Designing an antibody Fv against flagellar FliJ

Target, the flagellar FliJ protein of Halioglobus sp.: MDVDKLGKVAGVAKSATQQSALDFKATQQAHRDKCDQLEQLQQFKREYEAQLESMGVQGMAARQLQDYRLFLGKLNQAIEEQTRAIHSAQQRLGDAREQWIARTRRSAALDQAVDHERLRQRQSRDKAEQREADEKSLARSSGSYDL

Starting antibody Fv: VH: QVQLVQSGAEVKKPGSSVKVSCKASGGTYILYIDGWVRQAPGQGLEWVGSVMPVIDYTNYARKFQGRVTITADKSSNIAYMELTSLRFEDTAVYYCARADIVYDEEKGRLTFISFEVWGQGTTVTVSS VL: QSALTQPPSASGSPGQSVTISCTGTYNDVEYYLGVSWYQQHAGKVPKLMIFEDSERPSGVPDRFSGSKSGNTASLTVSGLQAEDEADYYCSSLDLVTRRWVFGGGTKLTVL

Modelled complex:
């Protein structure tokens, strides 16, 4: 195998590994952002309910109560949607991690293949250089009288 | 720091409609209200309506009920206000503005930081 | 047409204090979280000066102060400076309905 072609394949794999690491970091941040947003929603819901209970429990008009219930329903729906988005983001994070691991292993295997082929070519070159040196030495020592 | 950038000026005929956009940049905080406030020439500030995008909850001033629609696209961070059946008196600068909702630990309650961040305004002129 | 009433104008000399009132016409303001005040220079966007009756956003000098008693809120500008000349608006939010209302505005002149 051509060492230059093998080296170029290894270079492409290394670049793919670097890109997968960036993708993994991006999916990790997206997952964290969604979790933070769920915490914001859940805390807001608790605080909103407590605040309205203290303000309006005894005197809230029927129309105000209807508006409150509509708002709370939409808030509950948003919490459910965020929970599902977190689940999806967690799956994408797992997939990105697996891809990064796989590309890292392939890049390492290709680096080993390049190193092995370079060593084999160096050994073959060293043997050729030794054979040439041996042939020169024999020519000099048989020396000139042959004849 | 959140910045709000609005769409450009509009010239419209009576009876037509206008849709103004407001794009937010920066921040990951989602507990906010995007409000729309207008100001006719030489007049004061008038609230038109608002949306809380995270829960898709809208509210409109009674004066505009039936003529205004406010929406938000959470994925693009853009809010829209559409006003229909335009009249000469709808000529105004239309602002979008953002009010964050935060928990004040010291007071033990929600604090509504009123409209702190404002867009640059969009002039809508209704003329024959 | 505003449910919050402000005087149309106010004036003072540099270094003096000026108070601008904001009076509610619907006394069920006990359902509102508080009063906000906005400053608007000619041709500029409004700037939030006070929220929740008396709180100042970061960067607003403490010579701007707010208070509320009954259905009347007040903005006091002390140590009046030339750059304080602007229009001032009060506003309020109903927590249950999340509807805002603005006062008619007060033109503050520095003499």
């Amino acid at each position: 195998m051509d060492v230059d072609k093998l080296g170029k394949v290894a270079g492409v794999a290394k670049s793919a590994t670097q890109q997968s690491a960036l993708d993994f970091k991006a999916t990790q941040q997206a997952h964290r952002d969604k979790c933070d947003q769920l915490e914001q929603l859940q805390q807001f819901k608790r605080e909103y309910e407590a605040q309205l209970e203290s303000m309006g429990v005894q005197g809230m008009a029927a129309r105000q109560l209807q508006d409150y219930r509509l708002f709370l329903g939409k808030l509950n729906q948003a919490i459910e949607e965020q929970t599902r988005a977190i689940h999806s983001a967690q799956q994408r994070l797992g997939d990105a991690r697996e891809q990064w691991i796989a590309r890292t292993r392939r890049s390492a295997a290709l680096d080993q293949a390049v190193d092995h082929e370079r060593l084999r070519q160096r050994q073959s070159r060293d043997k050729a250089e030794q054979r040439e040196a041996d042939e020169k030495s024999l020519a000099r020592s048989s020396g000139s009288y042959d004849l | 720091q959140v910045q709000l950038v609005q769409s450009g000026a509009e010239v419209k005929k009576p009876g037509s409609s206008v849709k103004v956009s407001c794009k937010a940049s920066g921040g990951t905080y989602i507990l906010y209200i995007d409000g729309w406030v207008r100001q006719a020439p030489g007049q004061g500030l008038e609230w038109v309506g608002s949306v809380m995008p995270v829960i898709d909850y809208t509210n409109y001033a009674r004066k505009f009920q039936g003529r205004v629609t406010i929406t938000a696209d959470k994925s693009s961070n853009i809010a829209y206000m559409e006003l229909t059946s335009l009249r000469f008196e709808d000529t105004a600068v239309y602002y979008c503005a953002r009010a964050d909702i935060v928990y004040d630990e010291e007071k033990g309650r929600l604090t509504f930081i009123s409209f702190e961040v404002w867009g640059q305004g969009t002039t809508v002129t209704v003329s024959s | 047409q505003s449910a919050l009433t402000q005087p149309p104008s106010a004036s003072g000399s540099p270094g003096q204090s000026v108070t601008i009132s904001c009076t509610g016409t619907y006394n069920d303001v006990e359902y509102y979280l508080g009063v906000s005040w906005y400053q608007q220079h000619a041709g500029k966007v409004p700037k939030l000066m006070i929220f929740e009756d008396s709180e100042r956003p970061s960067g607003v000098p403490d010579r701007f102060s707010g208070s509320k008693s009954g259905n009347t809120a007040s903005l006091t500008v002390s140590g009046l400076q030339a750059e304080d000349e602007a229009d001032y608006y009060c506003s309020s939010l109903d927590l249950v309905t999340r509807r805002w209302v603005f006062g008619g505005g007060t033109k503050l002149t520095v003499l």

The site covers two helical stretches of FliJ, Q37 to M55 and R63 to A78, and the loop from G56 to M60 between them. Binder residues carry H: for the heavy chain or L: for the light chain, numbered sequentially along each, while target residues have no prefix. The structures and binding effects described here are plausible, but they are computed and not measured.

H:I55 rests against F71, K74 and L75, while L:V96 only grazes Q64. What do H:I55F and L:V96A do to the starting design? Predicted binding is weaker, so the start remains the working design. The variant cannot be placed reliably on the target. A rigid phenyl ring may fit poorly where isoleucine sat, though the two replacements are not tested separately.

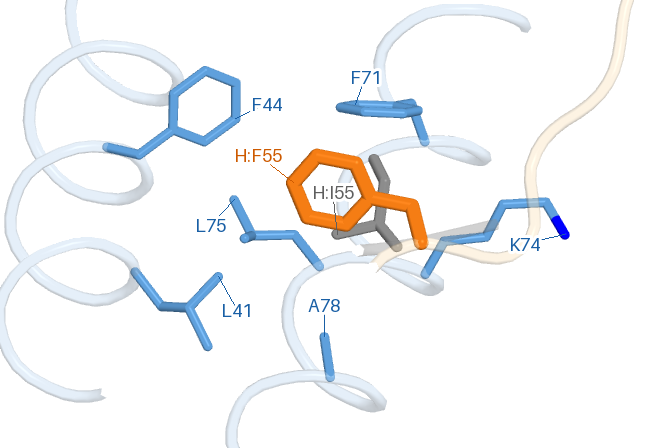
H:I55F near F71, K74 and L75, with the old side chain gray, the new one orange and target residues blue. Dashes in these pictures mark polar contacts in a single prediction; the description keeps to bonds found in a majority of the models.

H:Y57 shares F71 and K74 with H:I55, H:R109 brushes Q51, and L:Y31 hydrogen-bonds to the G59 backbone. How does a design with H:I55R, H:Y57F, H:R109A and L:Y31E fare? It scores far below the working design and is dropped. No dependable structure emerges, but putting a charge beside hydrophobic L75 and positive K74 could be costly.

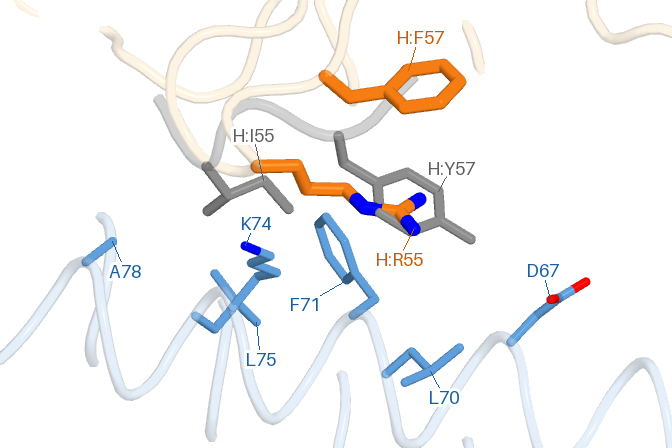
H:I55R and H:Y57F beside L70, F71, K74 and L75.

H:V54 lies against L41, and L:V96 skims Q64. What follows from H:V54I with L:V96A? The modelled interaction gets stronger, and both replacements are kept. H:I54 still meets L41, L:A96 lightly touches Y48, M60, Q64, D67 and Y68, and the L:L95 backbone gains a hydrogen bond to Y48. H:I30 trades its bond to Q40 for packing and leaves L41. The larger isoleucine may cover L41 better, or the smaller alanine may let its loop settle closer.

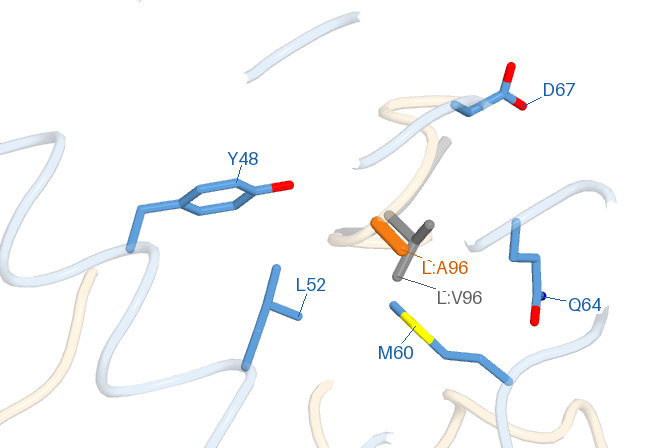
L:V96A among Y48, M60, Q64 and D67.

H:I30 now sits against Q37 and Q40, while H:R109 hardly reaches Q51. Do H:I30N and H:R109Y help? They are predicted to impair binding and are set aside. H:Y109 does pack against Q51, but H:N30 keeps only faint contact with its glutamines. Lost packing at H:30 may outweigh the gains elsewhere.

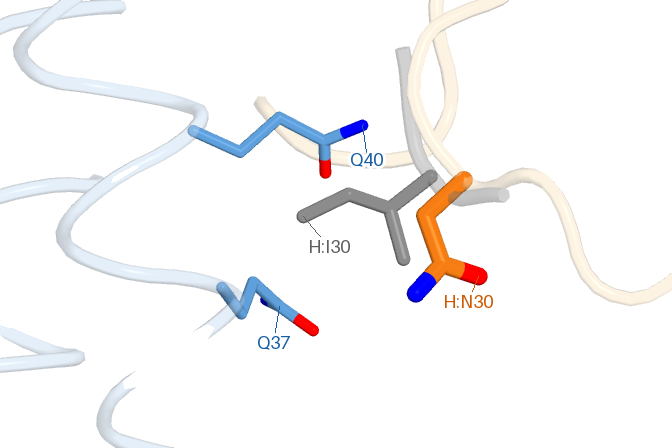
H:I30N next to Q37 and Q40.

H:L31 contacts Q40 and F44, and L:Y31 now leans on M55. What is the effect of H:L31I with L:Y31R? Predicted binding is about the same, so the working design stands. H:I31 adds contact with L41, whereas L:R31 leaves M55 and merely brushes Q64. A gain and a loss may be cancelling.

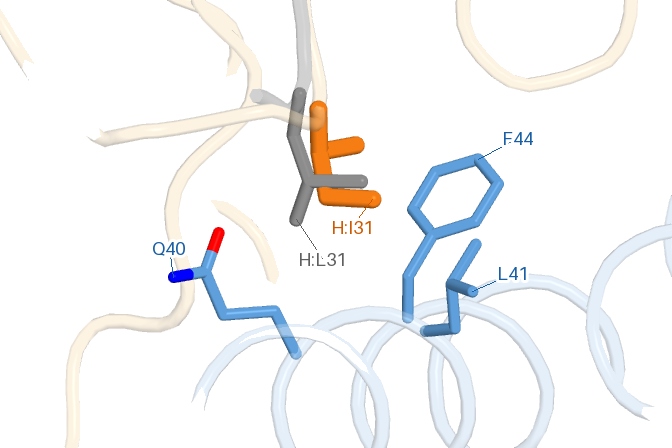
H:L31I beside Q40, L41 and F44.

H:L110 nestles against F44, E47 and Y48, with a backbone hydrogen bond to Q51. H:R109 grazes Q51, H:G108 has no lasting contact, and H:I54 meets L41. What comes of H:I54L, H:G108F, H:R109L and H:L110M? Predicted binding is far weaker, and none is kept. The binding position is uncertain. Replacing a flexible glycine and the next two residues might distort the loop that presents H:110 to the aromatic patch.

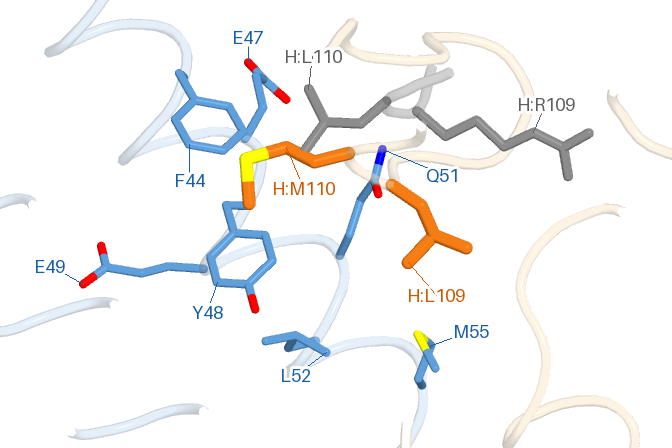
H:L110M and H:R109L, overlaid on the earlier design's pose, near F44, E47, Y48 and Q51.

H:Y57 lies along L70, F71 and K74, H:I101 contacts F44, and M55 is packed by L:Y31 and brushed by L:Y32. How does the interface respond to H:Y57R, H:I101L, L:Y31T and L:Y32F? The modelled interface deteriorates, and the design is discarded. The binder shifts: H:L101 retains F44, but H:R57 only skims F71, and neither light-chain position holds a steady contact. Losing aromatic packing on both chains is a likely cause.

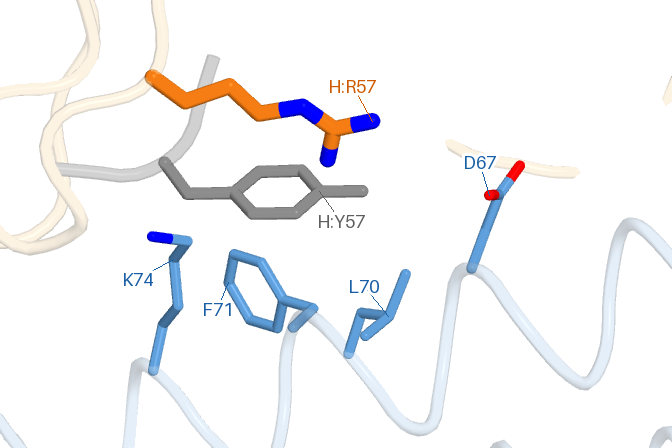
H:Y57R facing D67, L70, F71 and K74.

L:L95 packs against Y48 and L52, and its backbone hydrogen-bonds to Y48. H:Y57 covers L70, F71 and K74, while H:G108 and H:R109 make little or no contact. Where do H:Y57F, H:G108L, H:R109P and L:L95M leave the design? It scores far below the working design, which is retained. With no trustworthy placement, contacts cannot explain this, although removing glycine and adding proline could strain the heavy-chain loop.

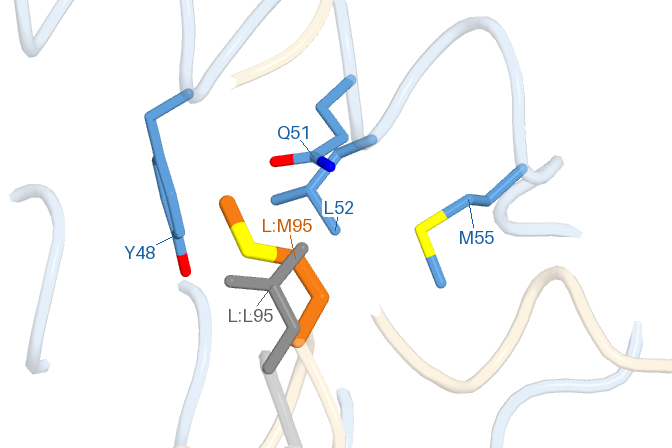
L:L95M near Y48, Q51, L52 and M55.

H:I54 touches L41, and L:E30 has no regular partner on the target. What if the reversion H:I54V is paired with L:E30R? The modelled interaction gets much weaker, and the pair is dropped. No reliable complex is obtained. Since the starting design accommodates valine here, the charge reversal may contribute alongside any lost packing.

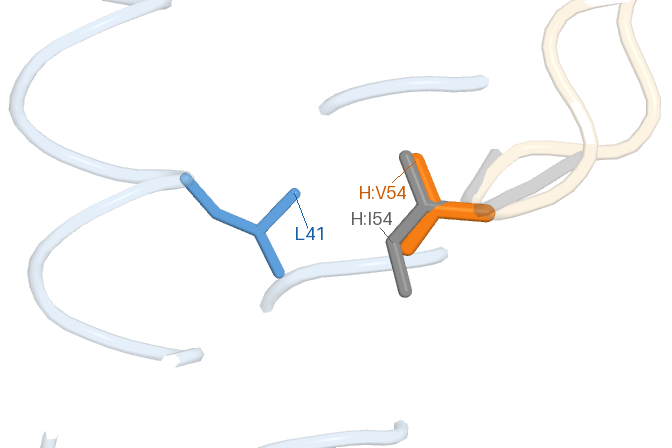
H:I54V next to L41.

H:I30 packs against Q37 and Q40, H:Y29 grazes Q40, L:Y32 grazes M55, and H:S114 makes no steady contact. What do H:Y29F, H:I30G, H:S114G and L:Y32F bring? They are predicted to impair binding greatly and are not adopted. H:F29 picks up Q37, but H:G30 scarcely touches it. H:M52 loses F44, and H:L110 loses Y48 and its bond to Q51. The new glycines may loosen the loops that hold these contacts.

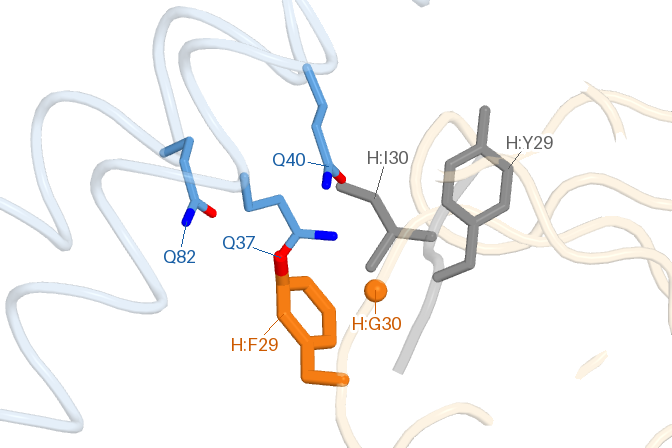
H:I30G and H:Y29F with Q37, Q40 and Q82.

H:L31 still rests on Q40 and F44, and H:S114 still lacks a target partner. How does H:L31I do in the company of H:S114D? Predicted binding is stronger, and this becomes the working design. H:I31 again adds L41, H:Y29 packs against Q40, the H:I30 backbone regains its bond to Q40, and H:Y57 bonds to the D67 backbone. Isoleucine's branching may suit this spot. H:D114 makes no steady contact, so any contribution from it is probably indirect.

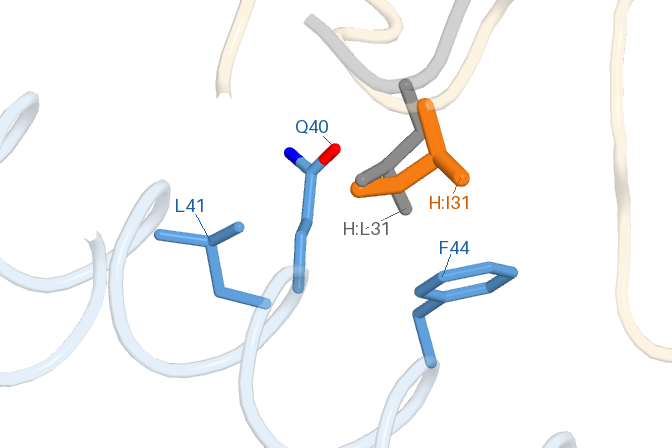
H:L31I with Q40, L41 and F44.

H:I30 engages Q37 and Q40, H:I55 contacts F71, K74, L75 and A78, and H:Y103 lies on E47. L:Y31 now packs against M55, G56, M60 and Q64 and bonds to the loop backbone. What is the result of H:I30L, H:I55E, H:Y103R and L:Y31L? The modelled interface deteriorates sharply, so nothing is carried forward. The variant's placement is unresolved. Burying glutamate in a largely hydrophobic patch and removing the hydroxyl of L:Y31 are both plausible costs.

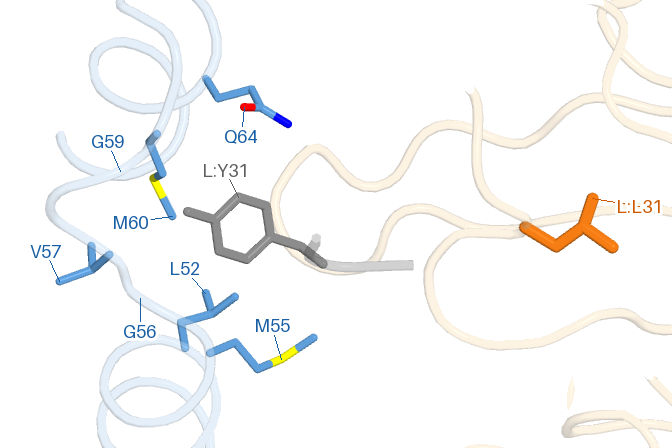
L:Y31L, overlaid on the earlier design's pose, near M55, G56, M60 and Q64.

L:Y31 hydrogen-bonds to the G56 and M60 backbones, L:L33 brushes Q51, and L:D94 bonds to Q64. L:R98 bonds to Y48, forms a salt bridge with D67 and packs against F71. What happens with L:Y31R, L:L33I, L:D94N and L:R98M? The design scores above the working design and takes its place. L:R31 packs against L52 and V57 and bonds to the backbones of G56, V57 and Q58. L:I33 meets M55, L:N94 grazes Q64, and L:M98 keeps F71. New salt bridges join L:R99 to D67 and H:D56 to K74, though some heavy-chain contacts at Q40 and L41 lapse. Arginine's hydrogen-bond donors suit exposed backbone carbonyls, but its earlier appearance brings no net gain, so it probably depends on the accompanying replacements.

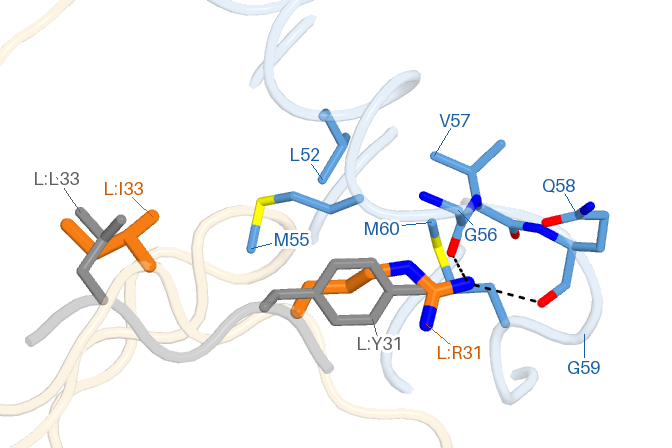
L:Y31R and L:L33I beside L52, M55, G56, V57 and Q58.

H:Y57 continues to cover L70, F71 and K74, and L:Y32 lightly touches M55. How do H:Y57L and L:Y32F compare? Predicted binding is far weaker, and both tyrosines stay. The new side chains keep the same partners, so local contacts do not explain the drop. Elsewhere, H:D56 loses its salt bridge, and L:R31 loses L52 and its bond to V57, suggesting that one or both tyrosines position their neighbors.

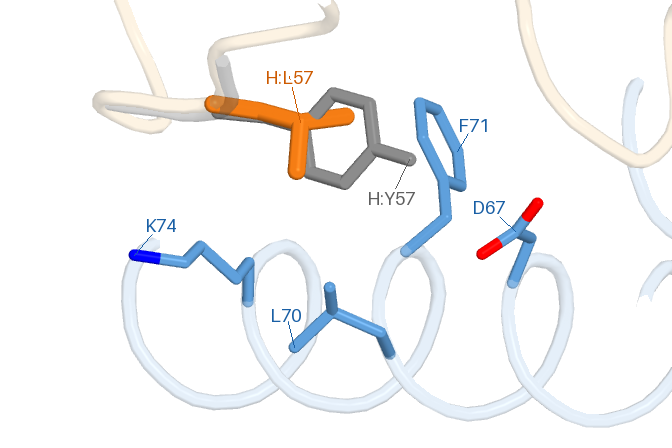
H:Y57L alongside D67, L70, F71 and K74.

L:L95 packs against Y48, Q51, L52 and M55 and bonds to Y48 through its backbone, while L:D28 has no lasting contact. What do L:D28Y and L:L95V change? The modelled interaction is essentially unchanged, and neither is adopted. L:Y28 finds no steady partner, and L:V95 keeps the backbone bond but packs only against L52. New contacts, including H:F112 with Y48 and L:A96 with Y68, may compensate.

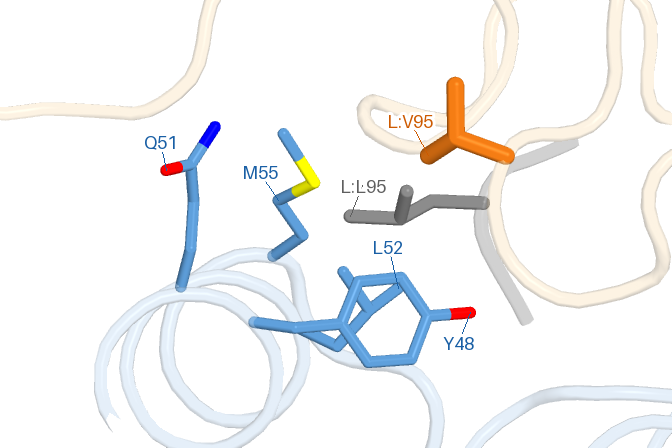
L:L95V among Y48, Q51, L52 and M55.

The best design overall carries H:L31I, H:V54I, H:S114D, L:Y31R, L:L33I, L:D94N, L:V96A and L:R98M. It scores far above the start, and its interface is predicted with moderate confidence.

Final sequence: VH: QVQLVQSGAEVKKPGSSVKVSCKASGGTYIIYIDGWVRQAPGQGLEWVGSVMPIIDYTNYARKFQGRVTITADKSSNIAYMELTSLRFEDTAVYYCARADIVYDEEKGRLTFIDFEVWGQGTTVTVSS VL: QSALTQPPSASGSPGQSVTISCTGTYNDVERYIGVSWYQQHAGKVPKLMIFEDSERPSGVPDRFSGSKSGNTASLTVSGLQAEDEADYYCSSLNLATMRWVFGGGTKLTVL

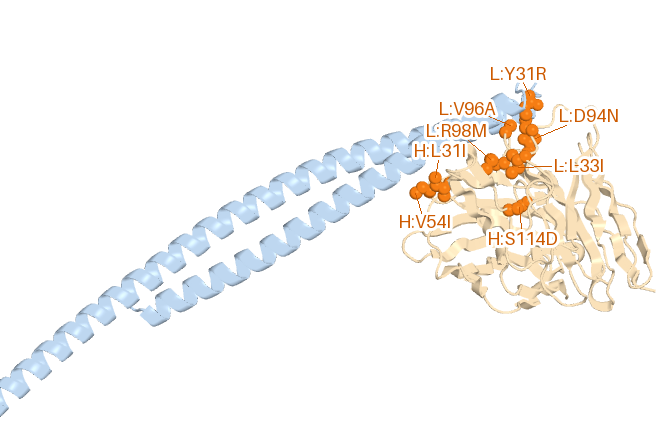
The final complex, with the target pale blue, the binder pale orange and side chains that differ from the start as orange spheres.

Against FliJ, the predictions favor hydrophobic packing along both helices. Isoleucines at H:30, H:31 and H:54 cover the stretch from Q37 to F44, and H:M52, H:I101 and H:L110 gather around F44. Aliphatic H:I55, aromatic H:Y57 and L:M98 surround F71. Near Y48 and L52, leucine or valine at L:95 supplies packing and a backbone hydrogen bond, beside a small residue at L:96. Polar contacts complete the favored interface: a hydrogen-bond donor at L:31 reaching the target loop's backbone, and opposite charges facing D67 and K74.

The predictions disfavor designs that put charge or an aromatic ring at H:55, replace H:I30, H:Y57 or L:Y32, or rework H:108 to H:110. Because replacements always come in groups here, these are patterns across designs rather than effects established for single residues.